Nanobody variants against ribosomal protein L35Ae

The target is eukaryotic ribosomal protein L35Ae: MATDRLYSKGRVLGYERAMRNQNPNTSLIQVEGVQTTKDAQFYLGKRIAYVYRAKREVNGSKIRVIWGRIARTHGTNGVVKARFRNNLPPKSFGASVRIVSSQGT

The starting nanobody, numbered sequentially along its chain, is: EVQLQASGGGLVQAGGSLRLSCAASRSLSDMYINGWYRQAPGKQRELVASIYDTGTTKYPDSVKGRFAISRDNAENTVYLQMNSLKPEDTAVYYCNTLTLDYNLFWGQGTQVTVSS

This is the structural model for those sequences.
């Protein structure tokens, strides 16, 4: 059990709903341990990372990161919207993401 | 508030089929994304199928071509048809729903055991 966490965990649920389709620029995230919109407000503006392993190395590593930020809460039970620097691939659906909870700039 | 009841699990031989059902207490017309997840002992929960209100479906490579998710609005039920089952499909299966107003609800799990 890790006692020195610098992040919280979330799960990718899918893309935001749009009138004609989905909006892949915004992903819906379940924040672990958050059951209300009030508790989710703590996470507004926090950085969020989708970390995955690619097949090909870049600079000696197969680990890739897509960074984003939690943009706003929506709903009543802890689902948040996040915008990533690059749209999450559909294979990320259901996968874990890391939410940086440190007091950085 | 949405209550989900998952059922249809059981013991099946490798190569067999099962159909899981996720009965909802509210109309499926209120739902944006319905999903099936699974969790094997000692492993993280993983998505195995999702269906959007538009009818679009998504599957991971591990089950693509073998699993099919569908919705039946008349029965307020989401189904997971699982074909060509393998021992590695053994897990507890959970359904969930994300409503149009972005509220997430989970059902209880149903055990699927695939013997060789």
């Amino acid at each position: 059990m890790a006692t020195d966490r610098l992040y919280s965990k979330g799960r990718v649920l899918g893309y935001e709903r749009a009138m004609r389709n989905q909006n892949p620029n915004t992903s819906l995230i379940q924040v672990e341990g958050v059951q209300t919109t009030k508790d989710a407000q703590f996470y507004l503006g926090k950085r969020i990372a989708y970390v995955y392993r690619a097949k090909r190395e870049v600079n000696g590593s197969k680990i890739r990161v897509i960074w984003g930020r939690i943009a706003r809460t929506h709903g009543t039970n802890g689902v948040v919207k996040a915008r990533f620097r690059n749209n999450l691939p559909p294979k990320s659906f259901g996968a874990s993401v890391r939410i940086v909870s440190s007091q950085g700039t | 508030e949405v209550q989900l009841q998952a059922s249809g699990g059981g013991l099946v031989q490798a190569g067999g089929s099962l159909r899981l059902s996720c009965a909802a207490s509210r109309s499926l017309s209120d739902m944006y994304i319905n999903g099936w997840y699974r969790q094997a002992p000692g492993k993280q929960r993983e998505l195995v199928a999702s269906i959007y209100d538009t009818g679009t479906t998504k599957y991971p490579d591990s089950v693509k071509g073998r699993f099919a998710i569908s919705r039946d609005n008349a029965e307020n039920t989401v189904y997971l048809q699982m074909n060509s089952l393998k021992p590695e499909d053994t897990a507890v299966y959970y359904c969930n729903t994300l409503t149009l107003d972005y509220n997430l609800f989970w059902g209880q799990g149903t055990q699927v055991t695939v013997s060789s």

Every structure and outcome here is a computed prediction, untested by experiment.

How does the starting design fare with L98R and Y102F, both in its CDR3 loop?

Prediction: The variant ranks far worse and has no reliable placement on the target. Originally, binder L98 rests against target L13, while binder Y102 lies against target L28, H74 and K81 and hydrogen-bonds to the R17 backbone. Arginine brings charge to a nonpolar contact and phenylalanine lacks the bonding hydroxyl, so either swap could be responsible. The starting design remains the incumbent, the best so far, on which each new variant is built.

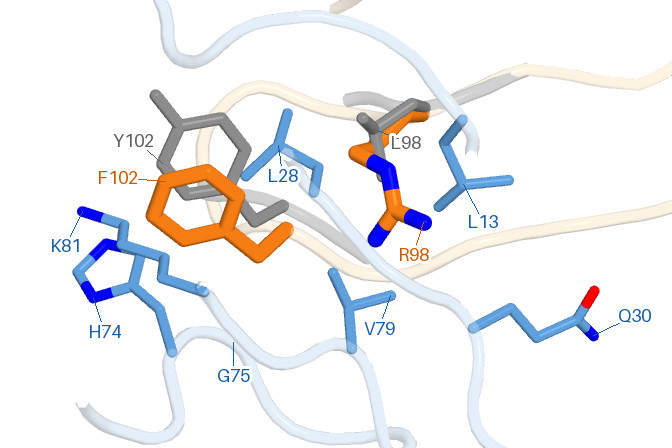
Y102F and L98R laid onto the earlier pose near target L13, L28, H74 and K81, with old side chains gray, new ones orange and target residues blue. Only one of the repeated predictions is pictured each time, with dashes for its possible hydrogen bonds; the description keeps to bonds found in a majority of the models.

What does I33Y do in CDR1?

Prediction: It ranks far worse, and the binding mode becomes uncertain. Binder I33 only grazes L13 and G14 on a target strand. A slight contact need not mean spare room, and the long, rigid tyrosine may be too bulky here.

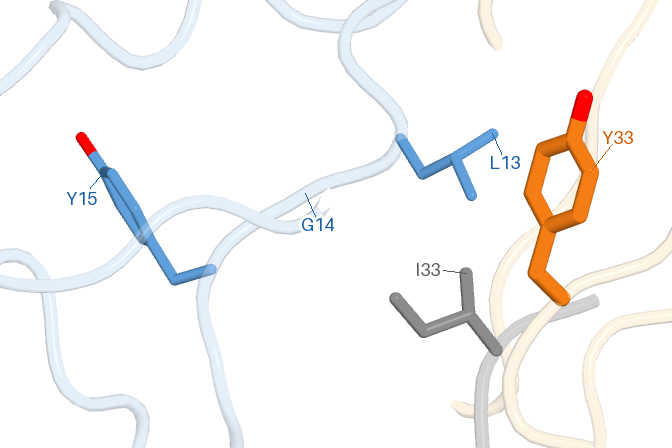
I33Y beside target L13, G14 and Y15.

What happens when CDR3 takes Y102L and F105H together?

Prediction: The pair ranks far worse, leaving no dependable model of the complex. Leucine has neither the ring that binder Y102 sets against target L28, H74 and K81 nor a hydroxyl for the R17 backbone. Binder F105 merely brushes target N77, which makes position 102 the likelier cause, though the swaps are not separated.

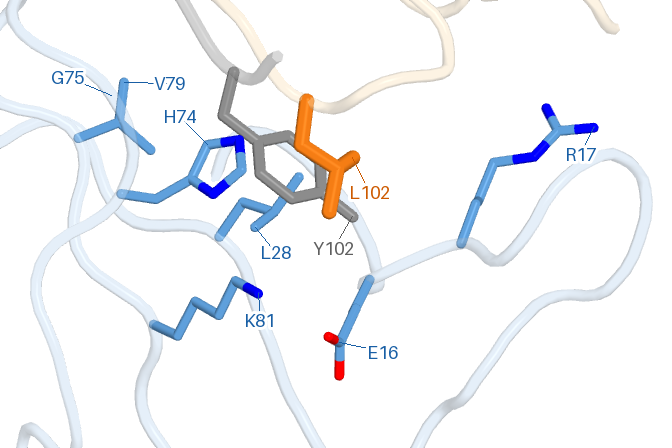
Y102L among target R17, L28, H74 and K81.

How do Y52K in CDR2 and Y102R in CDR3 compare with the incumbent?

Prediction: Together they rank far worse, and no clear pose emerges. Binder Y52 had leaned on target Q22, and Y102 had sat between target R17 and K81. Both rings give way to flexible, positive side chains. Repulsion near those basic target residues is plausible, as is simple loss of aromatic contact.

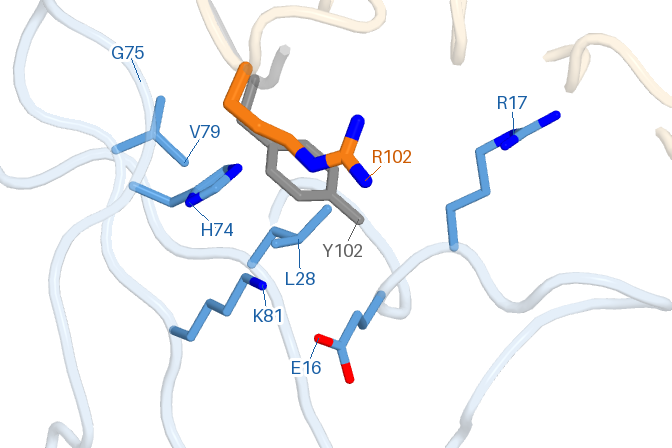
Y102R laid onto the earlier pose near target R17, H74 and K81.

What comes of L104T in CDR3?

Prediction: This variant ranks far worse, with its position on the target unresolved. Binder L104 fits against target L13 and Q30, and its backbone hydrogen-bonds to N77. Threonine could still offer that backbone bond, so its shorter, more polar side chain is probably the problem.

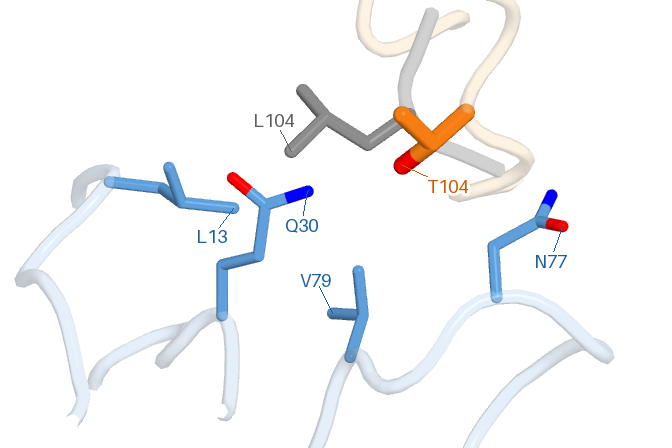
L104T near target L13, Q30, N77 and V79.

What is the effect of Y32D in CDR1?

Prediction: The design ranks far worse and no longer docks convincingly. Binder Y32 hydrogen-bonds to the backbone of target Y15, E16 and R17, and lies against E16, R17 and L28. Aspartate might seem a partner for R17, but it is much shorter and brings negative charge near E16. The site appears to need tyrosine's reach and ring.

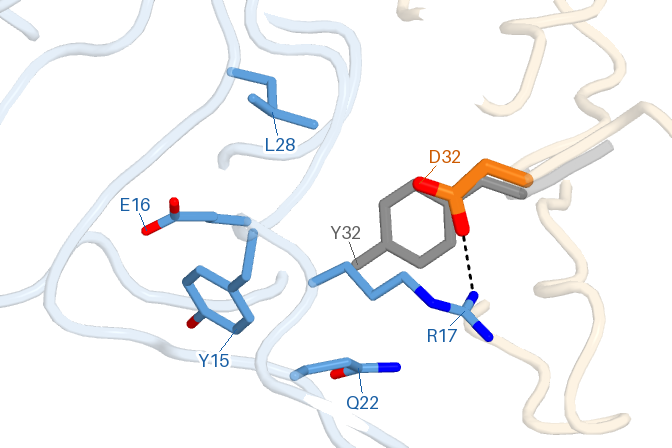
Y32D beside target Y15, E16, R17 and L28.

Where do L100F and Y102S, both in CDR3, leave the design?

Prediction: It ranks about the same, but in a different pose. Before, binder L100 touched target R17, and Y102 engaged R17, L28, H74 and K81. Now F100 lies against target V65 and W67, with a backbone-to-backbone hydrogen bond to W67. S102 hydrogen-bonds to the target's own Y52 and to the V65 backbone. Because this is another surface, the tie does not show that serine suits the original site. The incumbent stays.

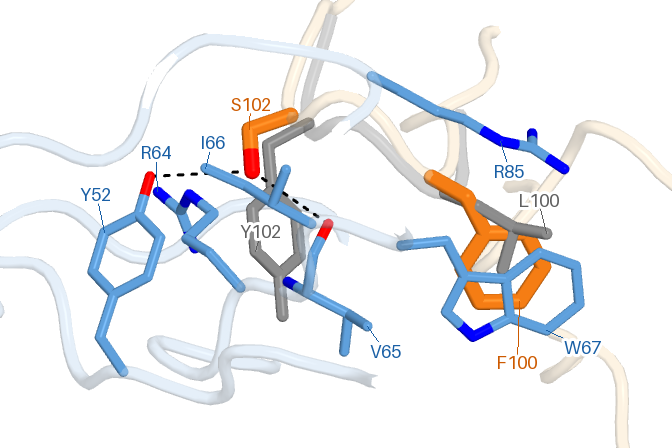
Y102S and L100F, with the old binder laid onto the new pose, near target Y52, V65 and W67.

And if Y102S is paired with Y52F in CDR2?

Prediction: That combination ranks far worse, with no trustworthy pose at either site. Phenylalanine keeps a ring to offer target Q22 but drops the hydroxyl, while serine is too small to span Y102's contacts with target L28, H74 and K81. The previous variant's alternative pose may have depended on F100, although the change at binder position 52 clouds that comparison.

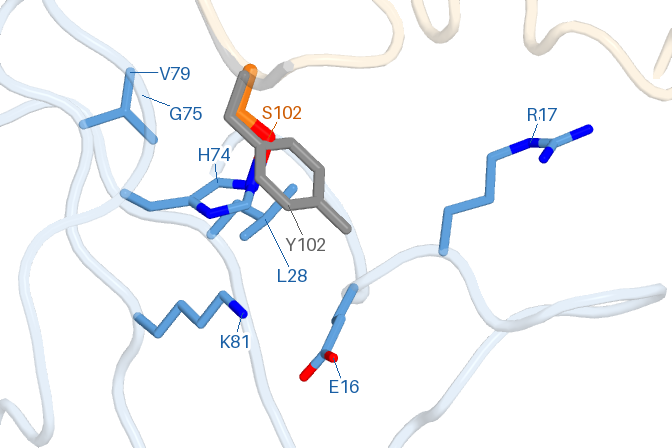
Y102S near target R17, L28, H74 and K81.

How does L104F fare in CDR3?

Prediction: It ranks far worse, and the complex cannot be modelled with confidence. Phenylalanine is nonpolar like binder L104, yet broader and flat. Since the smaller threonine also does poorly, the space beside target L13 and Q30 seems to select for leucine's shape as well as its greasiness.

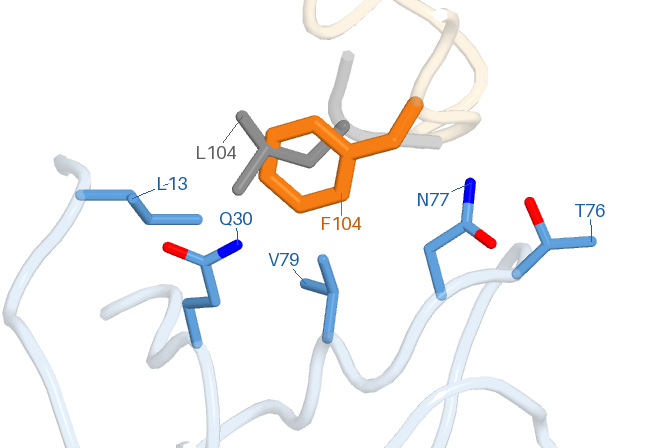
L104F near target L13, Q30, T76 and N77.

What follows from I33L in CDR1 together with T54G in CDR2?

Prediction: The variant ranks better and becomes the incumbent. Binder L33 makes proper contact with target L13, which isoleucine only skimmed. G54 has no persistent target contact, where threonine lightly touched Q22. Binder Y52, itself unchanged, gains a hydrogen bond to the backbone of target Y15. Leucine's branch, one carbon further out, may reach L13 more easily, and glycine may let CDR2 settle, but neither swap can be credited alone. Both are carried forward.

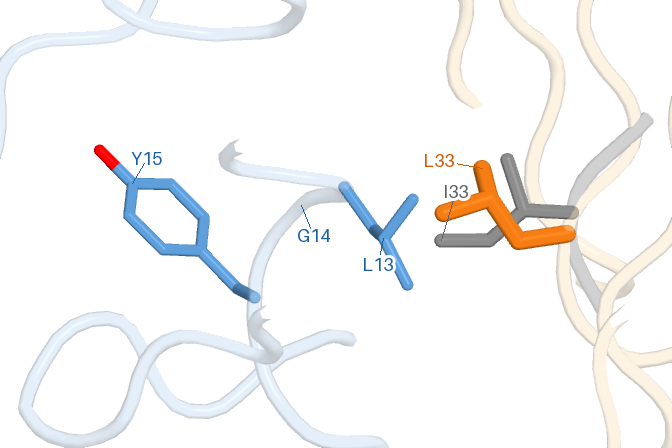
I33L beside target L13, G14 and Y15.

What do Y52W in CDR2 and Y102L in CDR3 do to this incumbent?

Prediction: They rank far worse, and the binder finds no definite seat. Binder Y52 now both touches target Q22 and bonds to the Y15 backbone, an arrangement that the larger tryptophan is unlikely to reproduce. Leucine again removes the ring and hydroxyl that Y102 presents to target H74 and R17. Either loss might be enough.

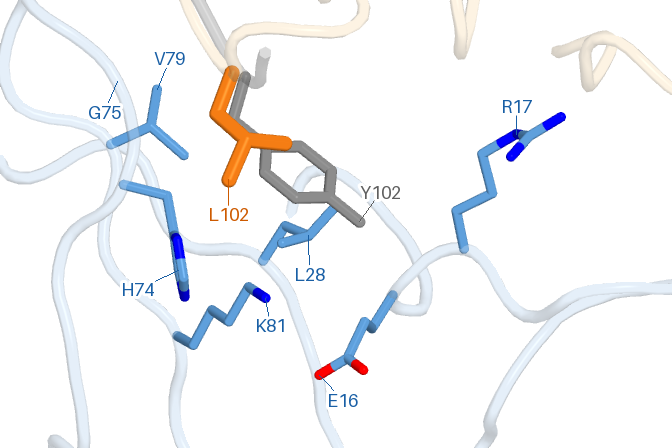
Y102L laid onto the earlier pose near target R17, L28, H74 and K81.

What about L33P in CDR1?

Prediction: Proline ranks far worse, with no well-defined complex. It lacks the reach that lets binder L33 meet target L13. It also removes a backbone NH and constrains the chain directly beside binder Y32, so it could displace that tyrosine too.

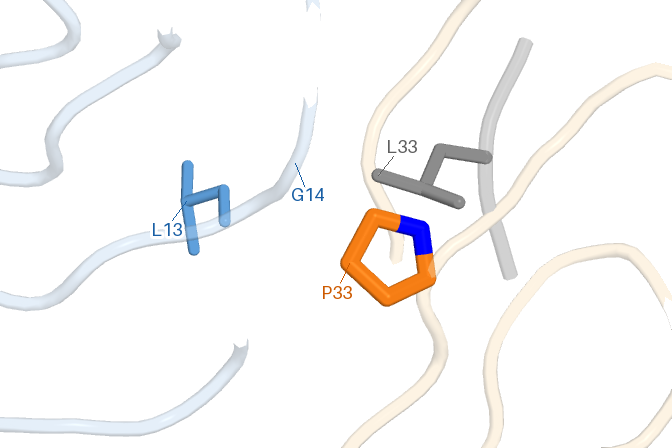
L33P next to target L13 and G14.

How does the design respond to Y32M in CDR1 with L104M in CDR3?

Prediction: It ranks far worse, and its docking is left in doubt. Methionine cannot replace the hydroxyl through which binder Y32 bonds to the target backbone from Y15 to R17. At binder position 104 it trades a branched fit against target L13 and Q30 for a flexible chain. Each position has already proved sensitive alone, so both may contribute.

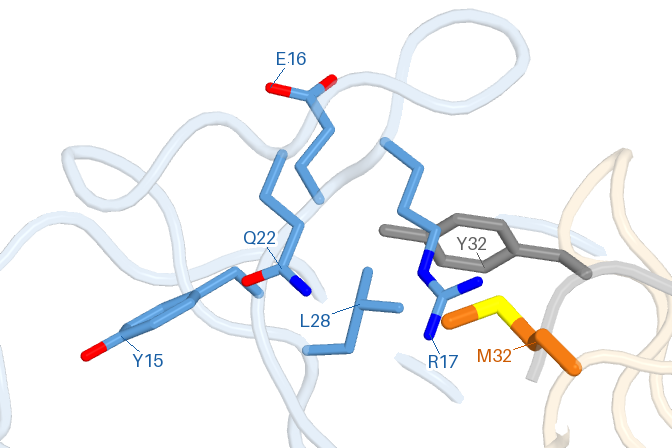
Y32M beside target Y15, E16, R17 and L28.

What does Y102H do by itself in CDR3?

Prediction: The swap ranks far worse. Binder H102 still touches target H74, but the contacts with L28 and K81 and the hydrogen bond to the R17 backbone are gone. Histidine is aromatic and polar, yet apparently too short to bridge this site. As the only edit, it ties the decline directly to replacing Y102.

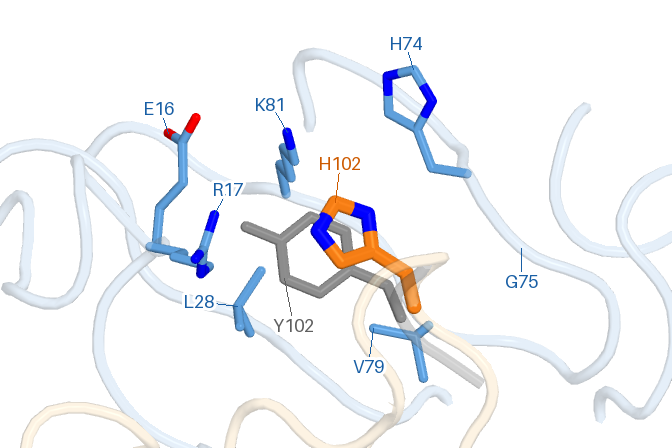
Y102H among target R17, L28, H74 and K81.

What is the result of L98W in CDR3?

Prediction: The variant ranks far worse and yields no credible pose. In the incumbent, binder L98 nestles against target L13 and V79, nonpolar residues on the target's strands. Tryptophan's double ring probably overfills that space. Along with the earlier variant containing arginine here, this suggests that a compact, nonpolar side chain fits best.

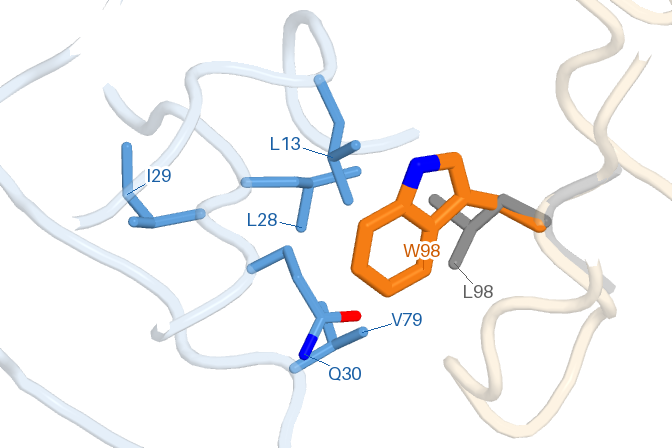
L98W laid onto the earlier pose near target L13, L28, Q30 and V79.

How does Y52N in CDR2 compare?

Prediction: Asparagine ranks far worse, with the binder's placement unsettled. It can form hydrogen bonds, but probably cannot stretch to the target Y15 backbone or cover Q22 as binder Y52 does. The earlier swaps here all came alongside changes at position 102, whereas this one shows that Y52 matters in its own right.

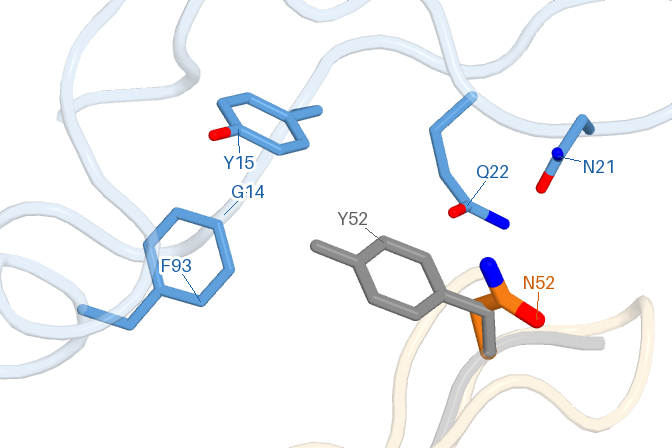
Y52N near target Y15, N21, Q22 and F93.

What happens with K58H in CDR2?

Prediction: It ranks better and takes over as the incumbent. Binder K58 touched only target F93. H58 keeps that contact, adds one with P90 in a target helix, and hydrogen-bonds to the P90 backbone. A compact ring with a hydrogen-bond donor seems to suit this proline and phenylalanine surface better than a flexible, charged chain.

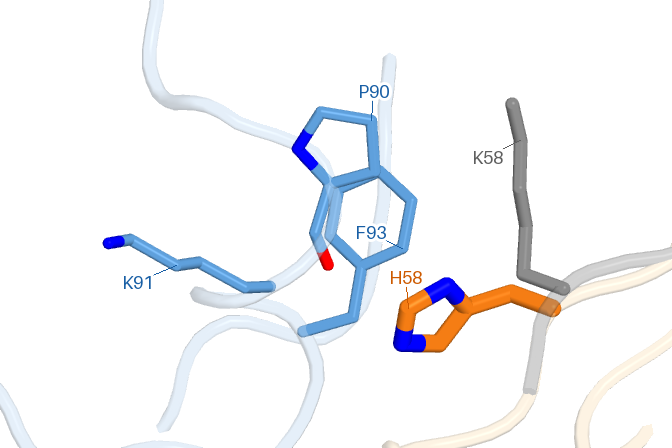
K58H beside target P90, K91 and F93.

The best design overall carries I33L, T54G and K58H. It ranks far better than the start, and its interface is predicted with confidence.

Its sequence is: EVQLQASGGGLVQAGGSLRLSCAASRSLSDMYLNGWYRQAPGKQRELVASIYDGGTTHYPDSVKGRFAISRDNAENTVYLQMNSLKPEDTAVYYCNTLTLDYNLFWGQGTQVTVSS

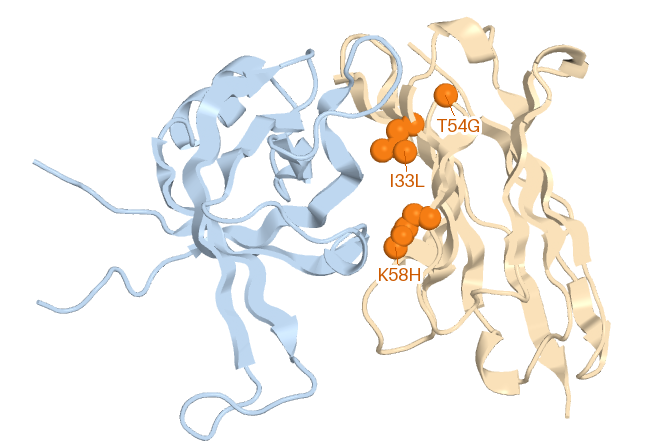
The whole final complex, with the target pale blue, the binder pale orange and side chains that differ from the start as orange spheres.

For this site on L35Ae, the predictions favor tyrosines at binder positions 32, 52 and 102, whose rings cover the surface while their hydroxyls reach the target backbone from Y15 to R17. They favor leucines at binder positions 33, 98 and 104, clustered around target L13, and histidine at 58 against target P90 and F93. Glycine at binder position 54 is supported only in combination with L33.

The modelled interface also keeps a salt bridge from binder D53 to target R17, binder L100 against R17, and hydrogen bonds from binder N103 to target T76. In the framework, binder Y37 meets target R11, and binder L47 meets target F93 and G94. None of these binder positions is tested alone.

The predictions weigh against shortening the tyrosines, putting bulky aromatics at binder positions 33, 98 or 104, and using proline at 33 or threonine at 104. Every variant that brings a charged residue into these tyrosine or leucine positions also ranks far worse. What the predictions favor is keeping that core's size and chemistry intact while refining the lighter contacts around it.